Sequential edits to a minibinder for a four-helix bundle copper-binding protein

The target is a four-helix bundle copper-binding protein from Priestia; the sequence used may be one domain of it.

Target sequence: MTKQECLKALRQCLAACNTCYTECLKEKDINHMRECIKTDRQCAMIVSLTMKTIELEGSFVKETCELCAMVCDQCAKECEKHDPPHCKECAQACKVCAAACRELVA

Starting design, a minibinder: NKLKEIIKEKLEEIIKKFPELEKIKDKIIEIIMKILEEYKKTKDFDVIFKYYEEIKNDPDFAKVPEELLLILLVAMFIILKN

Modelled complex:
Amino acid sequence: MTKQECLKALRQCLAACNTCYTECLKEKDINHMRECIKTDRQCAMIVSLTMKTIELEGSFVKETCELCAMVCDQCAKECEKHDPPHCKECAQACKVCAAACRELVA
Amino acid sequence: NKLKEIIKEKLEEIIKKFPELEKIKDKIIEIIMKILEEYKKTKDFDVIFKYYEEIKNDPDFAKVPEELLLILLVAMFIILKN
Repeated sequence: MTKQECLKALRQCLAACNTCYTECLKEKDINHMRECIKTDRQCAMIVSLTMKTIELEGSFVKETCELCAMVCDQCAKECEKHDPPHCKECAQACKVCAAACRELVA
Repeated sequence: NKLKEIIKEKLEEIIKKFPELEKIKDKIIEIIMKILEEYKKTKDFDVIFKYYEEIKNDPDFAKVPEELLLILLVAMFIILKN
């Protein structure tokens, strides 16, 4: 796993989480999407930190990637519960990102 | 007490990189002890996100940049892994 391959997965995951967040806010029953919205924001936050840490060769790259992988798995697990395409696409992007982060620091 | 000393040592490594945390070091140690106690019961890393939200709302941390709070969250994760 190269640094650039991992960054690509992180960028795609960030975009998918932000799209999922935005589309979930448009749902009629926003309370049904409450946990998905929460995990989308948590995941986007940690993915953004991870991208910066890798690009700047910052401290704790390994540990940040491990946390990112865990958060992306949690986001994927939550998004899979929901039928809309933006939830399914986010879940898939998060799974790919989690695997990429684990492979980068393995 | 030995656990507190191990936490202080790990925290000193982080503070070397981010000296802004020195002023709130004792409060950070207190929060980490609470996280460890709750983690022993639950075995769930979600505890770090729970306390991250409490830190964001704590006036003592109001002037700490969000990026530094996120690095602190990673530090809490490191401590729980070990």

Every structure and every effect on binding described here is a plausible estimate computed by a structure prediction model, not a laboratory measurement.

1. The first round makes two edits, I14S on helix 1 and V74I on helix 4. The pair is expected to be a stronger binder than the starting design, and both edits carry forward. I14 rests against the target's F60, while S14 only grazes it. V74 lies against E63, whereas I74 sits on L67. The likely benefit is that the larger nonpolar side chain suits a leucine better, but the whole pose also shifts and the two edits are not separated.

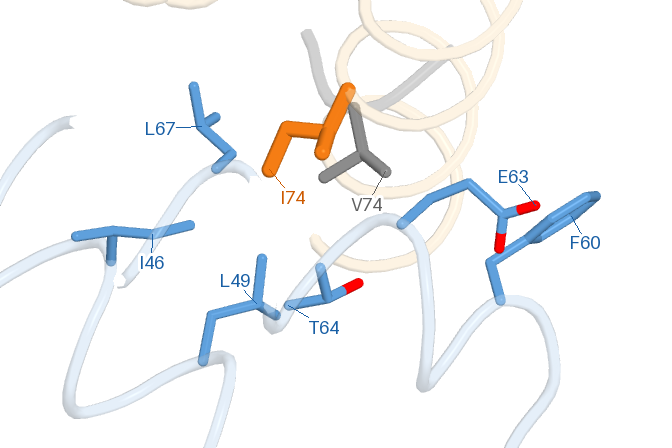
V74I, with the old side chain in gray, the new one in orange and the target's residues, including E63 and L67, in blue. Here and below, any dashes link polar atoms that lie close in one sampled model; a bond that most other predictions lack is treated as absent in the text.

2. L70W+K81W places two tryptophans on helix 4. This double edit is expected to be a weaker binder, so the current lead stays. L70 sits against the target's L49; W70 keeps that contact and adds I46. K81 touches M70 through its chain, but W81 has no steady partner. One possible reason is that the bulky ring at 81 finds no place on the target, since the contacts at 70 give no sign of a loss.

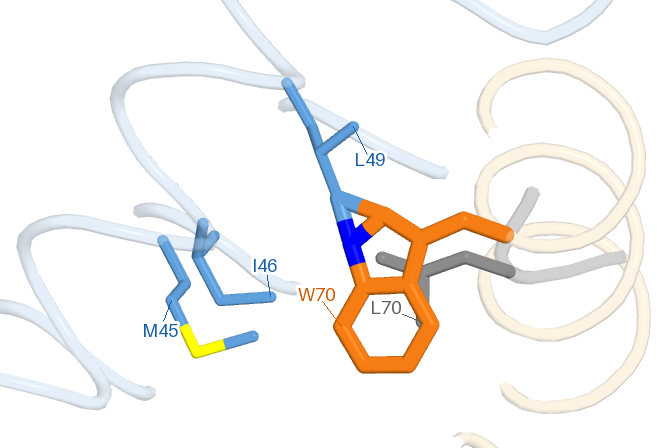
L70W beside the target's M45, I46 and L49.

3. N1G changes the loop at the start of the chain, and I48L swaps one nonpolar residue for another on helix 3. Predicted affinity increases by a large margin, and the lead now includes both. Neither N1 nor G1 touches the target, and L48 keeps I48's contact with L67. Nearby, F49 gains I46 and I79 gains E63, while F45 loses L67. These small changes do not explain so large a gain.

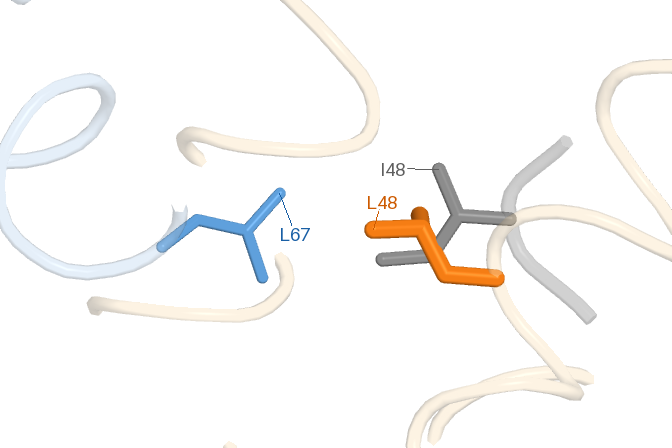
I48L beside the target's L67.

4. Y52S on helix 3 is joined by I79R on helix 4. Together they are predicted to be damaging, and neither is kept. Y52 has only a slight contact with the target's M45, and S52 has none. R79 looks good by itself: it keeps E63, adds a salt bridge to it and reaches F60. Elsewhere, however, D46 loses its salt bridge with K38 and F49 loses I46. The new charge pair probably does not repay those losses.

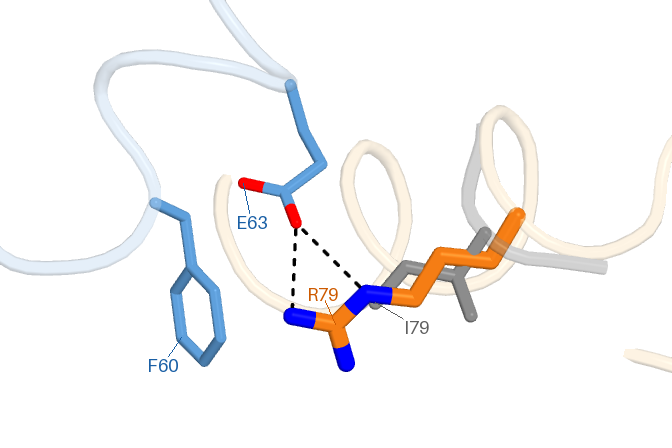
I79R beside the target's F60 and E63.

5. D46Q on helix 3 comes with I71M on helix 4. The combination is expected to reduce affinity, and the current lead is unchanged. D46 pairs with the target's K38 and hydrogen-bonds to Q42. Q46 keeps the Q42 bond and adds one to Q74, but being uncharged it cannot form the salt bridge. I71 lies against L49 and F60, while M71 only skims F60. Either loss could contribute.

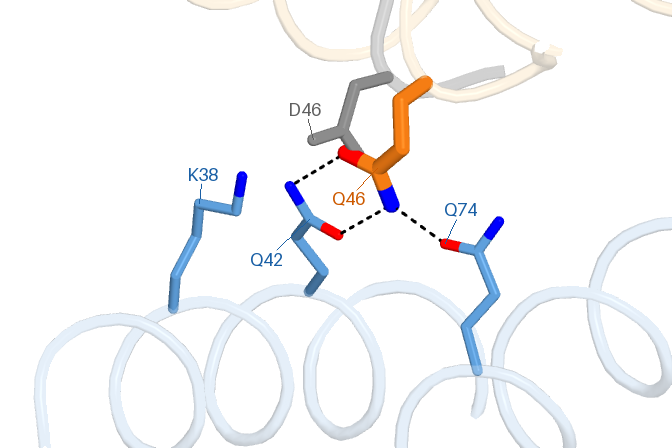
D46Q beside the target's K38, Q42 and Q74.

6. L70V+K81V puts a valine at each of two helix 4 positions. Predicted affinity decreases sharply, and the lead stands. L70 touches the target's M45 and L49; the shorter V70 reaches only L49. V81 retains K81's contact with M70, and F49 loses V71. The shorter side chain at 70 may leave that contact underfilled, though the visible losses are modest for so large a drop.

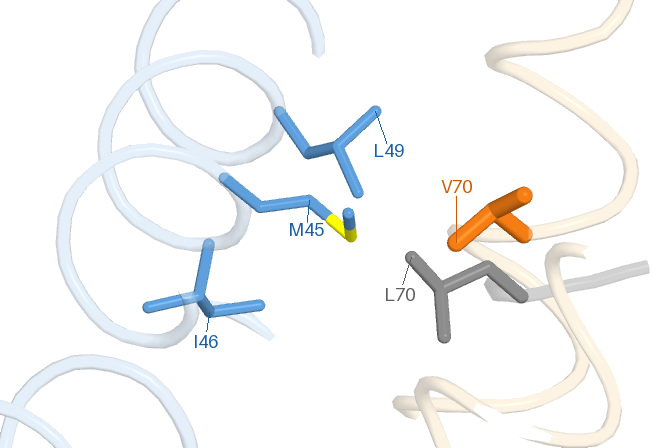
L70V beside the target's M45, I46 and L49.

7. Two more helix 4 residues change in L72A+A75E. The edited design is predicted to be a far weaker binder and is set aside. L72 has a marginal contact with the target's F60, and A75 sits against F60 and E63. With the edits, the model gives no placement reliable enough to compare contacts. An acid at 75 would face the acidic E63, so charge repulsion is a reasonable suspicion.

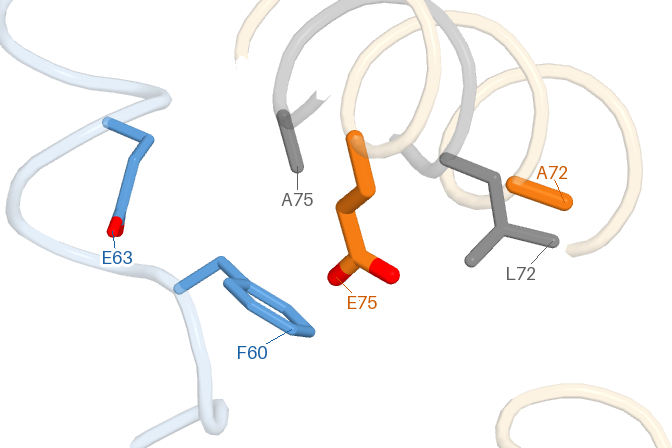
L72A and A75E beside the target's F60 and E63.

8. K17T on helix 1 is paired with A75Y on helix 4. This round is predicted to be strongly damaging, and the lead does not change. K17 hydrogen-bonds to the target's S59; T17 touches nothing steadily. Y75 keeps F60 but gives up E63. The pose shifts as well, costing F45 its contacts with V71 and Q74 and D46 its salt bridge with K38. A large ring in place of a small alanine may push the binder out of position.

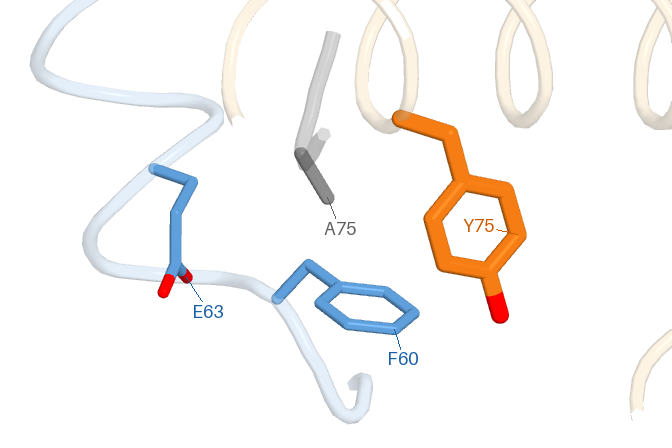
A75Y beside the target's F60 and E63.

9. E67S and I74Y both fall on helix 4. Affinity is expected to drop by a wide margin, so both edits are dropped. E67 lies against the target's L49 and K52 and forms a salt bridge with K52; S67, short and uncharged, has no steady contact. I74 sits on L67, while Y74 turns to F60 and E63. The lost charge pair is a likely factor, but the tyrosine could matter as much.

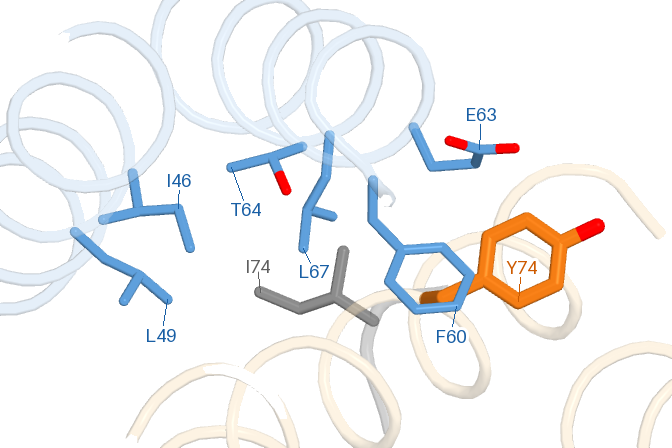
I74Y beside the target's F60, E63 and L67.

10. I74V+A75V alters two neighbors on helix 4. The design is expected to be a much weaker binder, and the current lead holds. I74's contact with the target's L67 gives way to V74's contacts with F60 and E63, while V75 keeps F60 and loses E63. L48 and E67 also lose contacts. The differences in size are small, yet they may disturb a closely fitted surface.

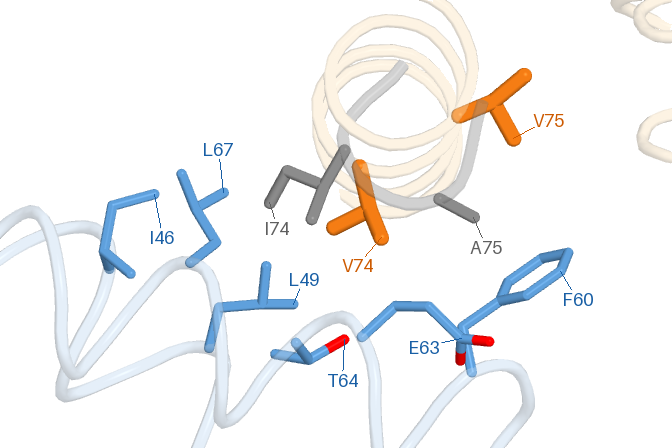
I74V and A75V beside the target's F60, E63 and L67.

11. I71V and F77E are both on helix 4. Predicted affinity falls steeply, and neither edit survives. I71 rests on the target's L49 and F60, and F77 on L67. The model now places the binder differently, and V71 and E77 both lack steady contacts. A charged side chain in place of a phenylalanine that faces a leucine is the likelier culprit, though the round does not isolate it.

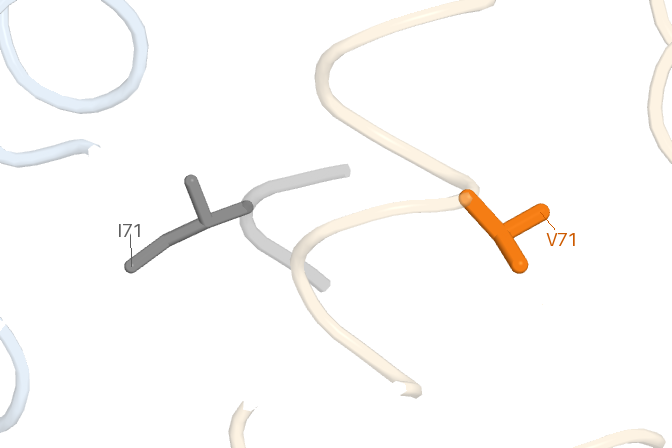
I71V, with the old binder laid onto the new pose and no target residue close enough to be drawn.

12. S14M on helix 1 accompanies F77Y on helix 4. The pair is predicted to be highly unfavorable, and the lead remains. S14 only brushes the target's F60, and M14 makes no steady contact. Y77 keeps L67 and adds E66 and M70, but the pose shifts and F45 loses V71 and Q74. The weaker grip at F45 may outweigh the gains at 77.

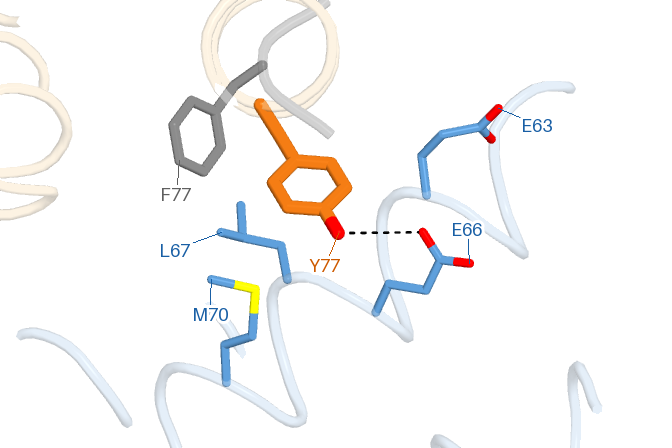
F77Y beside the target's E63, E66, L67 and M70.

13. Both edits of F45R+F49V lie on helix 3. Together they are expected to cause a severe loss of affinity, and the lead is kept. F45 covers the target's M70, V71 and Q74, and F49 meets Q42, M45, I46 and V71. No dependable pose comes back, so the new contacts cannot be read. Losing two aromatic rings from a largely nonpolar patch is a plausible cause.

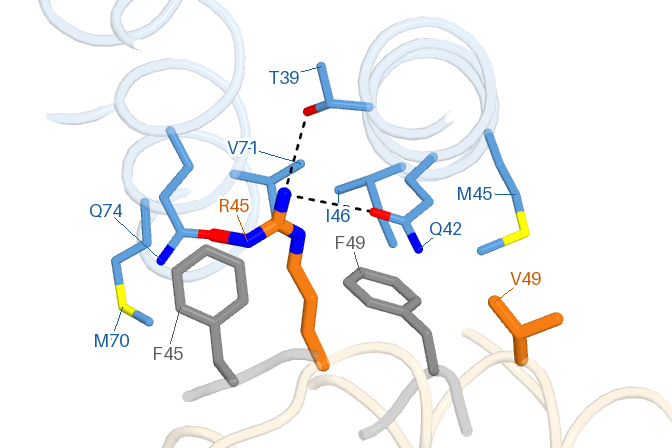
F45R and F49V beside target residues including Q42, I46, M70 and V71.

14. F45K on helix 3 is combined with F77L on helix 4. A much weaker binder is predicted, and the current lead stays in place. F45 contacts the target's M70, V71 and Q74, and F77 contacts L67. Again the predicted placement is too uncertain to compare. Lysine's charge suits M70 and V71 poorly, which may be the main problem, but F77L is not tested alone.

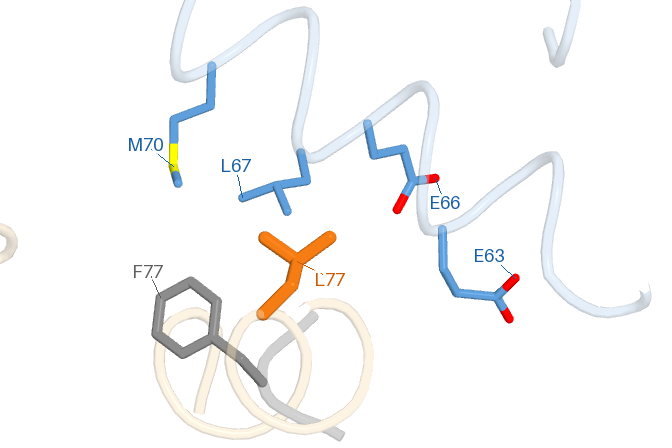
F77L beside the target's E63, E66, L67 and M70.

15. F45T on helix 3 meets E67W on helix 4. The outcome is again a large predicted loss, and the lead is untouched. T45 keeps the target's M70 and Q74, adds L67 and a hydrogen bond to Q74, and loses V71. W67 loses everything E67 had: L49, K52 and the salt bridge. The missing charge pair probably contributes, as may the smaller side chain at 45.

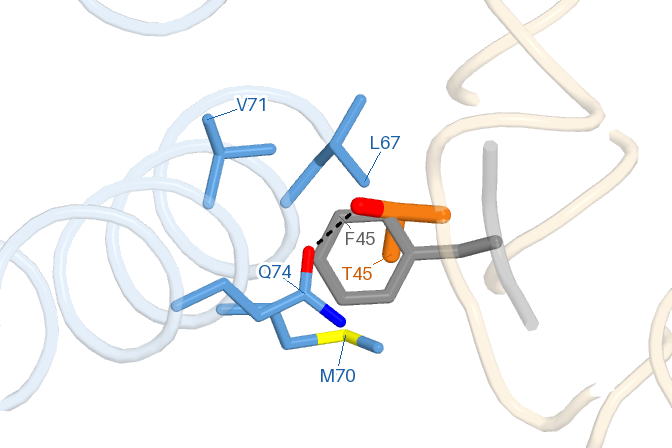
F45T beside the target's L67, M70, V71 and Q74.

16. L68D and I78M are both on helix 4. The pair is expected to enhance affinity, and both edits join the lead. Position 68 has no steady target contact before or after. I78 touches the target's E63, E66 and L67; M78 keeps all three and adds M70. The longer, flexible methionine probably helps by reaching further, though the contribution of L68D is unknown.

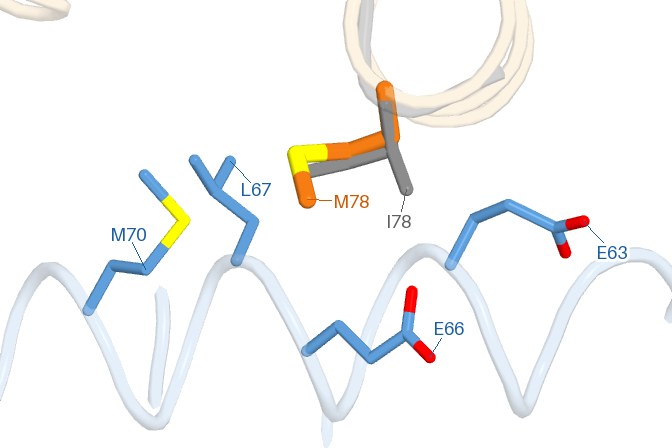
I78M beside the target's E63, E66, L67 and M70.

17. F45K returns on helix 3, now with E67I on helix 4. The design is predicted to be far weaker, and the lead stands. F45's contacts with the target's M70, V71 and Q74 shrink to Q74 alone, plus a hydrogen bond to Q42. I67 makes no steady contact, so the salt bridge with K52 is gone. The pose differs too; both the misplaced charge at 45 and the lost one at 67 may contribute.

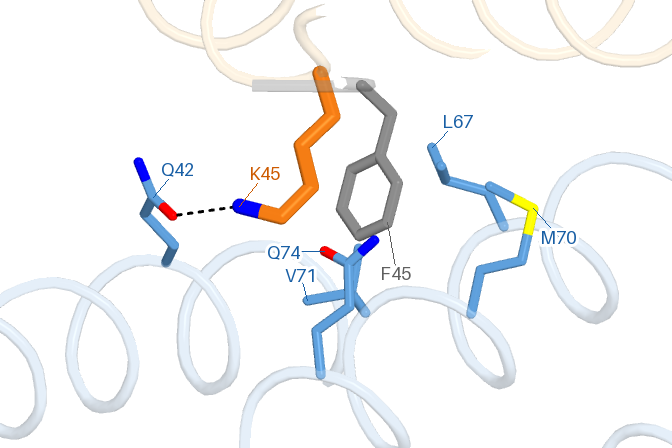
F45K beside the target's Q42, L67, M70, V71 and Q74.

The best design overall is the lead from round 16, predicted to be a far stronger binder than the starting design. It carries N1G, I14S, I48L, L68D, V74I and I78M.

Final design: GKLKEIIKEKLEESIKKFPELEKIKDKIIEIIMKILEEYKKTKDFDVLFKYYEEIKNDPDFAKVPEEDLLILLIAMFMILKN

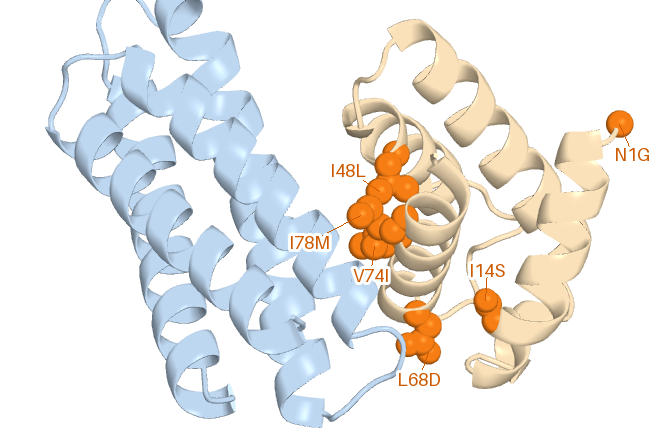
The whole final complex, with the target in pale blue, the binder in pale orange and the side chains that differ from the start as orange spheres.

What this target wants from a binder, as far as the predictions go, is a nonpolar surface from helices 3 and 4 with a few well-placed charges. On helix 3, they favor phenylalanine at 45, against M70, V71 and Q74: arginine, lysine and threonine all fare far worse there, though always alongside another edit. F49 fills the neighboring patch around I46 and V71, and D46 answers K38. On helix 4, E67 pairs with K52, and serine, tryptophan and isoleucine each lose that link in designs predicted to be far weaker. Leucine at 70 and isoleucine at 71 and 74 are favored over the alternatives tried, and position 75 seems to need something as small as alanine beside F60 and E63. Methionine at 78 appears useful for its reach across E63 to M70. Best avoided are charge at 45, an acid near E63, and bulk at 75. An added contact is no guarantee either: R79 gains a salt bridge and Y77 gains neighbors, yet both belong to designs predicted to be weaker. Because every round joins two edits, these preferences are strongest where several variants agree, as at 45, 67 and 75, and remain tentative elsewhere.